Minibinder variants against an Amycolatopsis DksA C4-type domain-containing protein

The binder covered a helix and the preceding loop of its target, a DksA C4-type domain-containing protein from Amycolatopsis. This surface had a nonpolar middle bordered by charged side chains.

Target sequence: MGNVIHAEPTDLLAVIRLRRGVVGECRRVSHLVPLPAEGPIPMQLTALCGEIILPSDAEVLNRIGGMPCEACLARQARREYRALR

Starting minibinder, 93 residues: GIYRGRVEINGVKYTIIITIDDKTDEIIEAEIIPDDGSPPENIKIKAYLNEDGHTLFVVVAVEGNVYIAWYYLDKKTGELILEKMRVIPPPNQ

Structure prediction before any mutation:
């Protein structure tokens, strides 16, 4: 349990925010999004929190900019915690 | 550089030690240590440096709960100054 968002072991974890103008600034948080390490960008991006992001709306960041998506951070932390076993 | 901060979670005090490469601003290591000297078992910590270079988000998973702490990173002193902390509940509690 706890694998609602399906990320493969080879996936990269990208920091993605919606471009300015797509949503209000208070909703423009930085999401964590698993992406394939190789191959084409998927037609839809699914953040760890479950948010669906269209690539045309996406801004890729090197680091978290502005406020983080707390749900994404929590999901990643729970995944890593379970891996400690 | 090495940066040190504190956090209290469920009445337990912890010391956080974050190692950041001064040239690249990459997080090299993140540690969390209970102040009582007990081993840091069943605790996961991860740090994220903001683009601004001064805000550090520290995420702690312990006993199935997740806590997010916002720190100001003081490069002059090596201190992490806690500004805000939140508990993130599990989905659909």
């Amino acid at each position: 349990m706890g694998n609602v968002i399906h990320a493969e072991p080879t996936d990269l974890l990208a920091v993605i925010r919606l471009r300015r103008g797509v949503v209000g600034e208070c909703r423009r948080v930085s999401h964590l999004v698993p992406l394939p390490a190789e191959g084409p960008i998927p037609m839809q991006l699914t953040a760890l929190c479950g948010e669906i992001i269209l690539p045309s709306d996406a801004e890729v960041l090197n680091r978290i900019g502005g406020m983080p998506c707390e749900a994404c951070l929590a999901r990643q932390a729970r995944r890593e915690y379970r891996a400690l076993r | 550089g090495i940066y040190r901060g504190r956090v209290e979670i469920n009445g337990v005090k912890y010391t956080i030690i974050i190692t950041i490469d001064d040239k690249t601003d990459e997080i090299i290591e993140a540690e969390i240590i209970p102040d009582d000297g007990s081993p840091p078992e069943n605790i996961k910590i991860k740090a994220y440096l903001n683009e601004d270079g001064h805000t550090l988000f520290v995420v702690v998973a312990v006993e199935g709960n997740v806590y997010i702490a916002w720190y100001y990173l003081d490069k002059k002193t090596g201190e992490l100054i806690l500004e805000k902390m939140r508990v993130i509940p599990p989905p659909n509690q």

All structures and effects on binding were computed, so they are plausible estimates rather than measurements.

At the start, binder strand residues Y48, F57, V59, A61, V66, I68 and W70 covered a patch that included target I64, P68, L73 and A77. Binder N50 and E51 hydrogen-bonded to the target loop, while binder D25, K46 and R86 formed salt bridges with target R63, E80 and E70, respectively. Each binder mutant was made from the running best and compared with it, and its mutations were carried forward only if it was superior.

E51→D + A61→D was expected to reduce affinity. The shorter acid at loop position 51 kept its backbone hydrogen bond with target I64, but aspartate at strand position 61 lost alanine's contact with target A77 and only grazed Y81. Charge beside this nonpolar patch may have been costly, though neither mutation was tested alone.

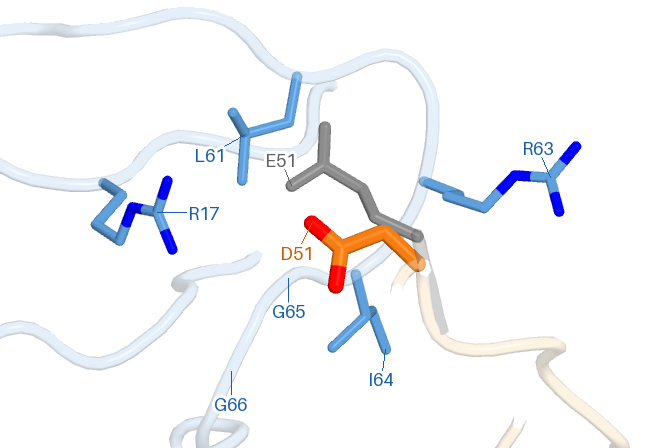
E51→D near target R17, R63, I64 and G65, with the old side chain gray, the new one orange and target residues blue. Dashes in these pictures mark polar contacts in a single prediction; some don't hold up in repeat predictions, and the text doesn't count them.

K46→F + P90→W was inferior by the score. Phenylalanine on the strand lay against target A77 and E80, and tryptophan in the loop reached target R78 and Y81. These contacts apparently did not repay the loss of lysine's salt bridge to target E80 and of backbone hydrogen bonds from binder N50 and I88.

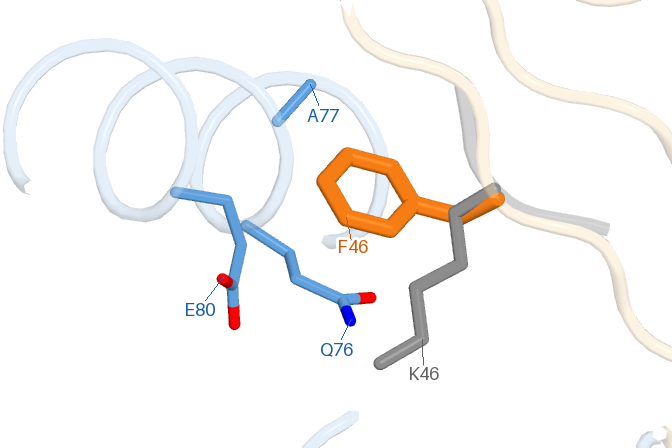
K46→F beside target Q76, A77 and E80.

A61→E + G64→E left predicted affinity about the same. Binder position 61 gave up target A77 but retained Y81, while loop position 64 gained a backbone hydrogen bond to target R78. The loss and gain may have offset each other.

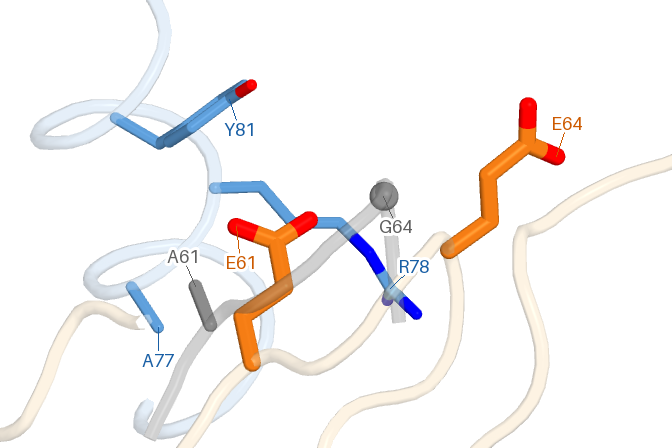
A61→E + G64→E with target A77, R78 and Y81.

For E51→D + F57→V, the expectation was reduced affinity. The strand phenylalanine had spanned target I64 and P68, whereas the smaller valine reached only P68. Binder positions 50 and 51 also lost their backbone hydrogen bonds to target R63, so either mutation could have loosened the hold on the target loop.

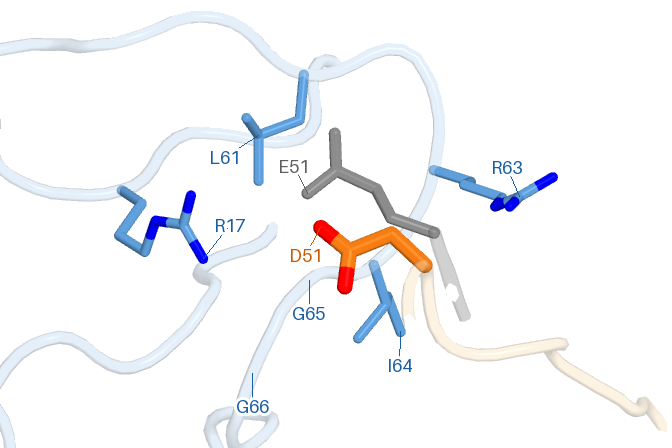
E51→D facing target R17 and the R63 to G66 loop.

N50→W + W70→V was far inferior by the score. Binder N50 had hydrogen-bonded to target R63 and G66, and binder W70 had rested against target M67 and E70. The mutant could not be placed reliably, leaving crowding at the loop and lost bulk on the strand as possible causes.

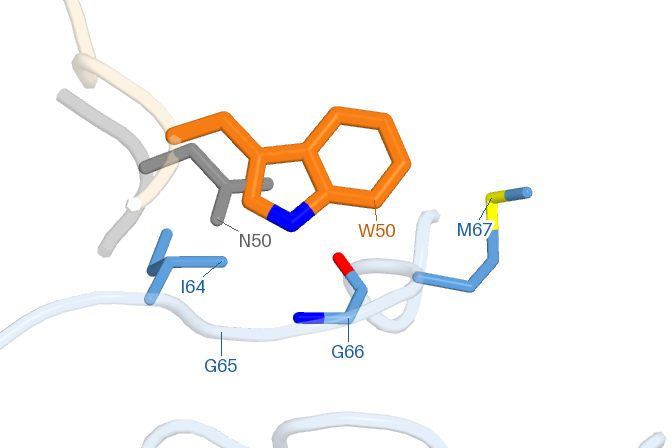
N50→W with target I64, G65, G66 and M67.

On its own, V59→I was expected to reduce affinity greatly. This strand valine had touched target L73 in the middle of the interface, and with isoleucine no dependable binding arrangement emerged. Since isoleucine is just one methylene larger, the site probably had little spare room.

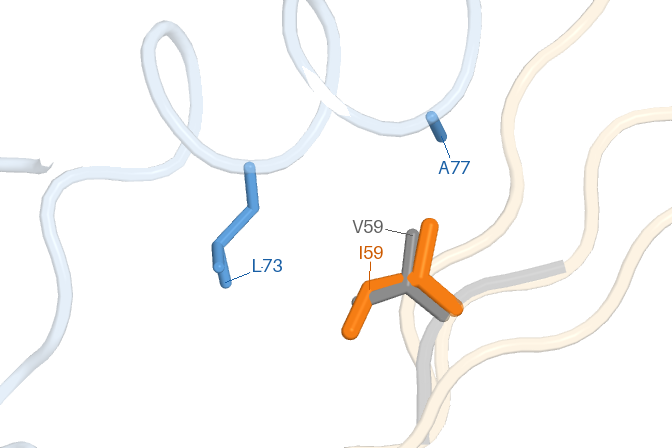
V59→I opposite target L73 and A77.

The N50→T mutant was inferior by the score. Threonine preserved the backbone hydrogen bond to target R63 but lost asparagine's bond to the backbone of target G66. Its shorter, branched side chain presumably could not reach as far as the amide.

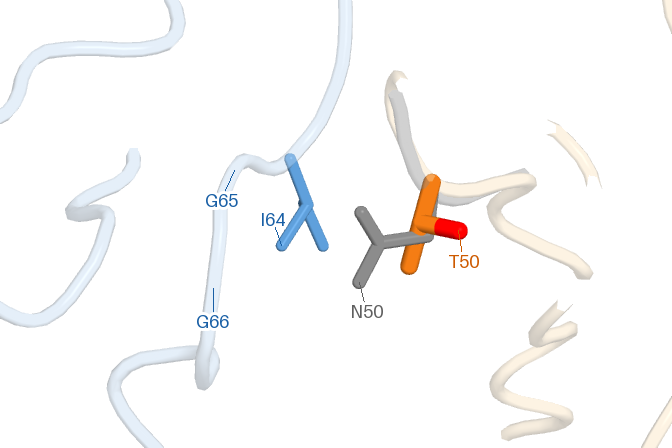
N50→T beside target I64, G65 and G66.

A large reduction in affinity was expected from Y48→F + I68→T. Both original strand residues had touched target L73, with the tyrosine also meeting target L32 and I64 and the isoleucine meeting target E70. The mutant's placement was uncertain, and removal of the tyrosine hydroxyl could not be separated from the smaller, more polar side chain at 68.

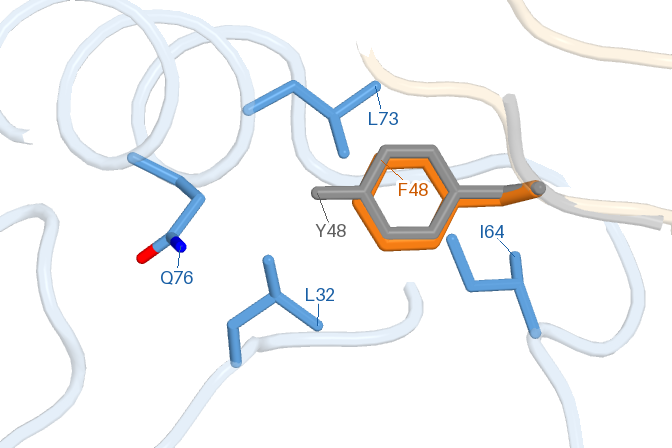
Y48→F among target L32, I64, L73 and Q76.

K44→A + V62→S was superior by the score and became the running best. Alanine on the strand kept lysine's contact with target Y81 but not E80, and serine in the loop brushed Y81 where valine had made no steady contact. These small shifts did not explain the gain.

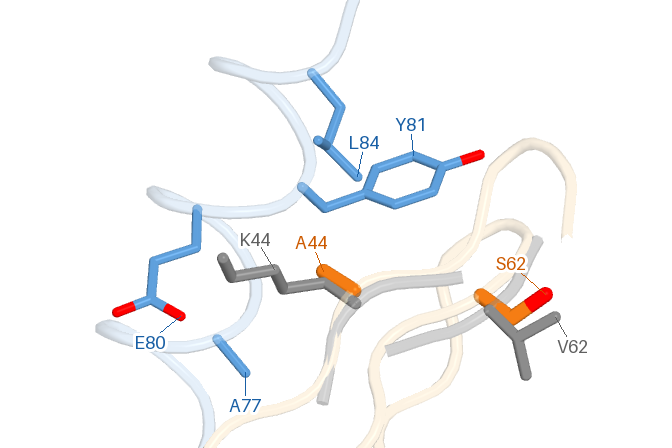
K44→A + V62→S near target E80, Y81 and L84.

A61→D + I88→Y was expected to reduce affinity sharply. Tyrosine at strand position 88 added a hydrogen bond to target E70, but aspartate at 61 again lost target A77. Binder E51 and F57 also let go of target I64, suggesting a wider disturbance that outweighed the new bond.

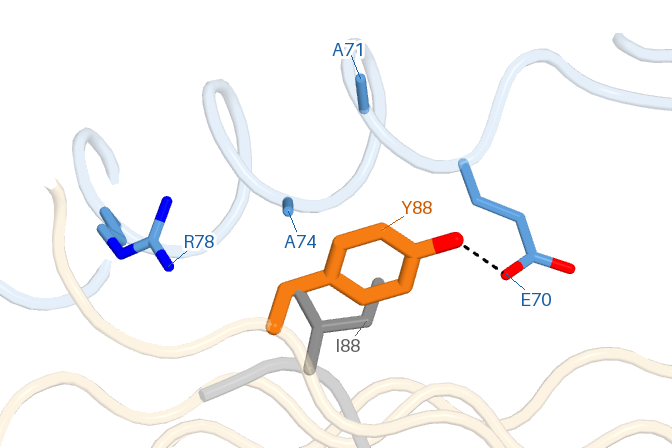
I88→Y with target E70, A74 and R78.

By the score, L49→E + I68→E was far inferior. Binder L49 had only skimmed target R63 and I64, whereas binder I68 had sat against target E70 and L73. No trustworthy complex was obtained. An acid at 68 might be repelled by the target glutamate and poorly solvated beside the leucine, but its effect was not isolated.

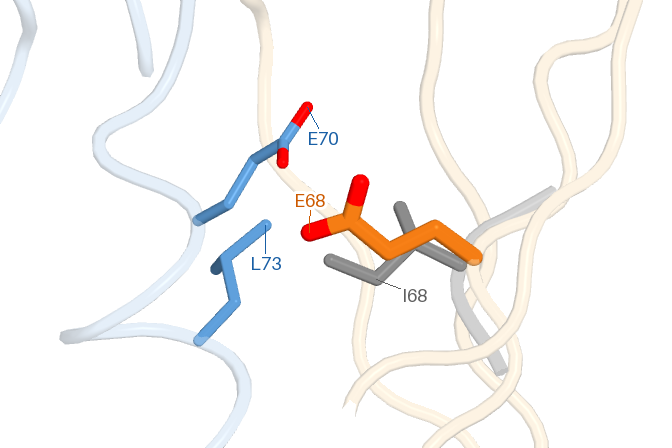
I68→E, overlaid on the earlier design's pose, with target E70 and L73.

K46→S + N50→W was expected to reduce affinity greatly. Serine could not replace lysine's salt bridge to target E80. Tryptophan touched target I64 and hydrogen-bonded to its backbone as well as that of G66, asparagine's partner. The missing charge pair, the bulk in the binder loop or both may have outweighed those additions.

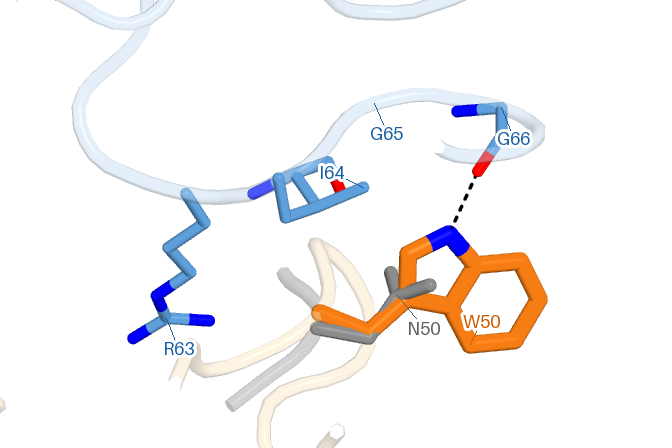
N50→W alongside target R63, I64, G65 and G66.

I43→L + I45→N came out far inferior by the score. Loop position 43 lost its faint contacts with target Y81 and L84, while strand position 45, formerly just grazing target E80, made a backbone hydrogen bond to Y81. Binder A44 lost target Y81 and binder K46 lost its salt bridge, suggesting that this edge had shifted unfavorably.

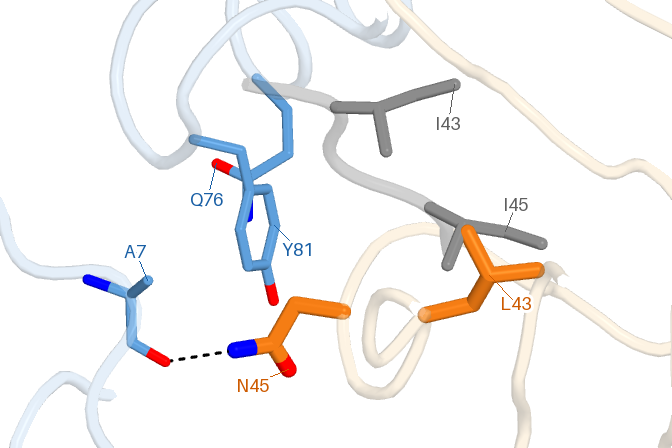
I43→L + I45→N near target Q76 and Y81, with the old binder overlaid on the new pose.

I43→F alone was expected to enhance affinity, and it joined A44 and S62 in the running best. Isoleucine had lightly touched target Y81 and L84, and phenylalanine only brushed L84. Binder E63, however, gained contact and a hydrogen bond with target Y81 as binder N42 and A61 lost touch with it, so the benefit may have been indirect.

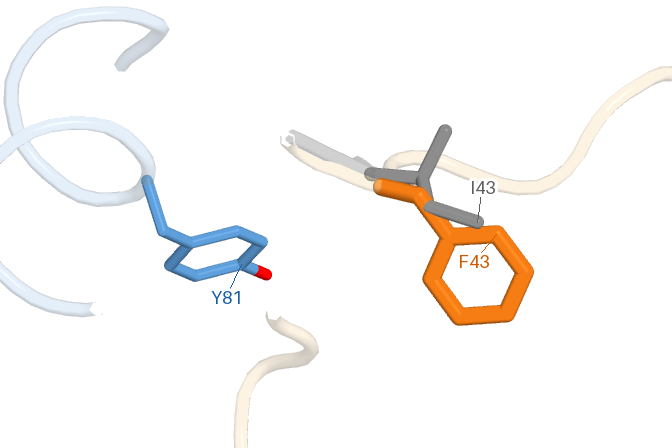
I43→F near target Y81.

D25→N + G64→E was level with the running best by the score. The neutral amide at loop position 25 gave up the salt bridge to target R63, although binder T24 gained a backbone hydrogen bond there. Glutamate at 64 simply kept the backbone bond to target R78 that glycine now made.

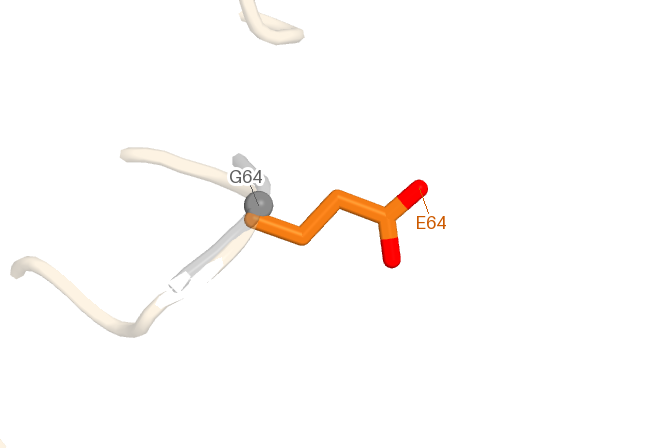
Close-up of G64→E in the binder.

With D25→W, expected affinity was essentially unchanged. A backbone hydrogen bond replaced the salt bridge to target R63, and binder E63 lost its hydrogen bond to target Y81. The charge at 25 thus appeared dispensable.

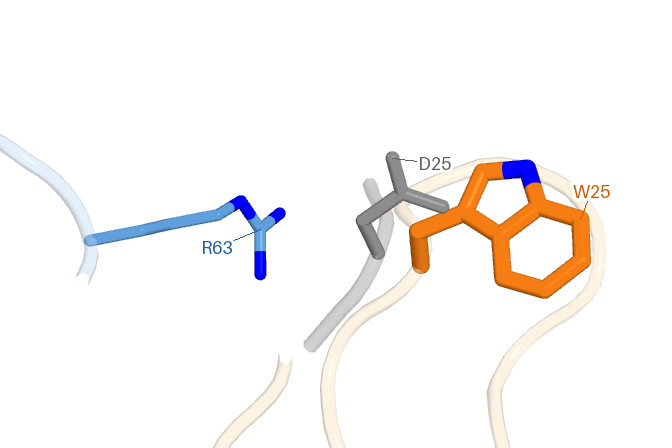
D25→W beside target R63.

E51→D + A61→E was far inferior by the score. Binder position 51 kept its backbone bond with target I64 but lost R63 and G65. Glutamate at 61 reached target R78 as well as A77, while binder E63 lost target Y81. Glutamate at 61 had been tolerated alongside G64→E, which cast some suspicion on E51→D, although the backgrounds differed.

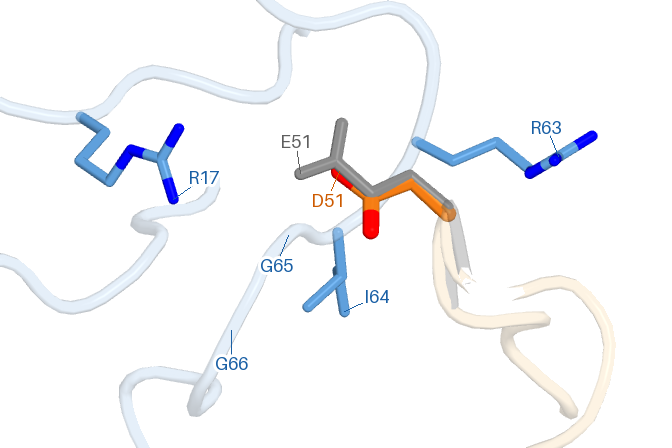
E51→D with target R17, R63, I64 and G65.

I88→M + P89→V made no clear difference by the score. Methionine retained isoleucine's contact with target A74 and added E70. Both positions kept their hydrogen bonds to target R78, probably because these came from the binder backbone.

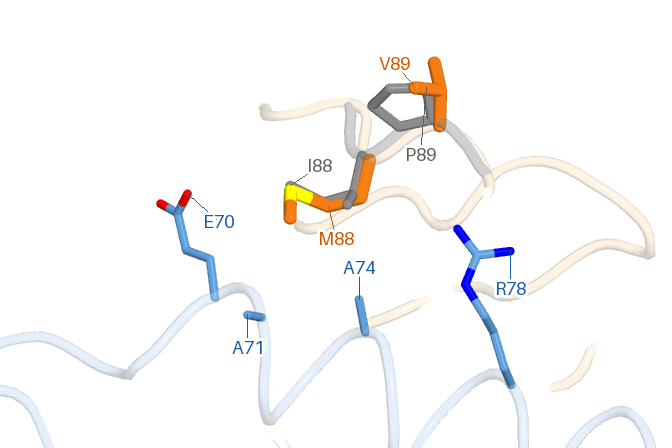
I88→M + P89→V near target E70, A74 and R78.

A44→D + G64→E was expected to enhance affinity and became the running best. Aspartate stayed against target Y81, left E80 and formed a salt bridge with target R85, while binder N42 gained hydrogen bonds to Y81 and R85. Position 64 kept its backbone bond to target R78. The new polar network was a plausible cause, although A44→D was never tested alone.

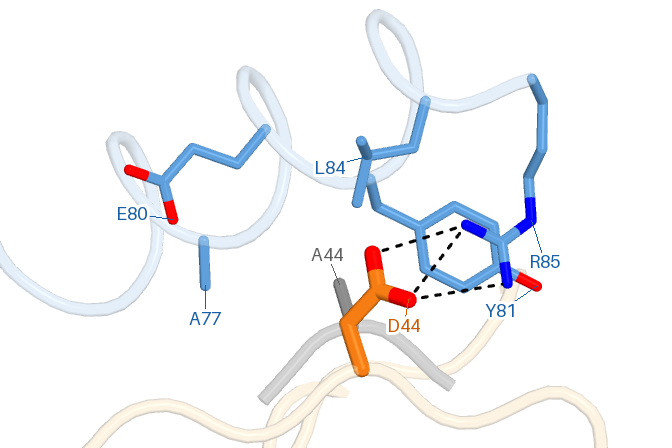
A44→D among target E80, Y81, L84 and R85.

This last mutant was the best overall and was far superior to the start by the score. It carried I43→F + K44→D + V62→S + G64→E, and its interface was predicted with confidence.

Final sequence: GIYRGRVEINGVKYTIIITIDDKTDEIIEAEIIPDDGSPPENFDIKAYLNEDGHTLFVVVASEENVYIAWYYLDKKTGELILEKMRVIPPPNQ

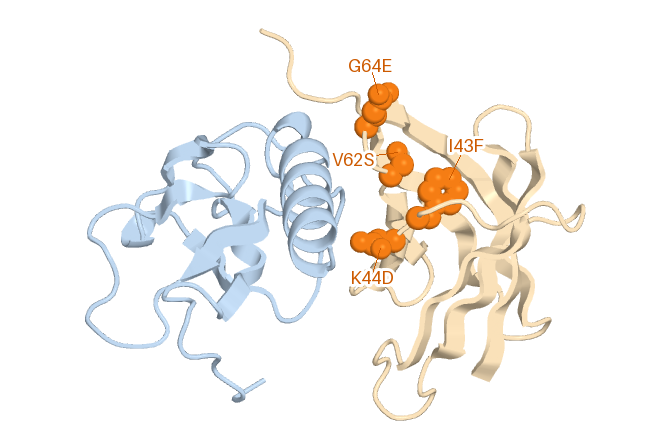
The whole final complex, with the target pale blue, the binder pale orange and side chains that differ from the start as orange spheres.

Overall, the predictions favored a closely fitted, largely nonpolar binder face over target I64, M67, P68, L73 and A77. The best design presented aromatics at binder positions 48, 57 and 70, valines at 59 and 66, alanine at 61 and isoleucine at 68. Of these, only 59 was probed alone, and even isoleucine there was strongly disfavored.

Around that face, the predictions favored binder N50 and E51 along the target loop, K46 opposite target E80, F43 in the binder's edge loop, and D44 near target R85, accompanied by S62 and E64. Binder positions 25, 88 and 89 tolerated some variation. The changes to avoid were enlarging binder V59 and replacing N50 and, on the weaker evidence of paired mutations, shortening E51, removing the charge at 46, shrinking F57 or W70, and placing aspartate at 61 or a polar side chain at 45 or 68.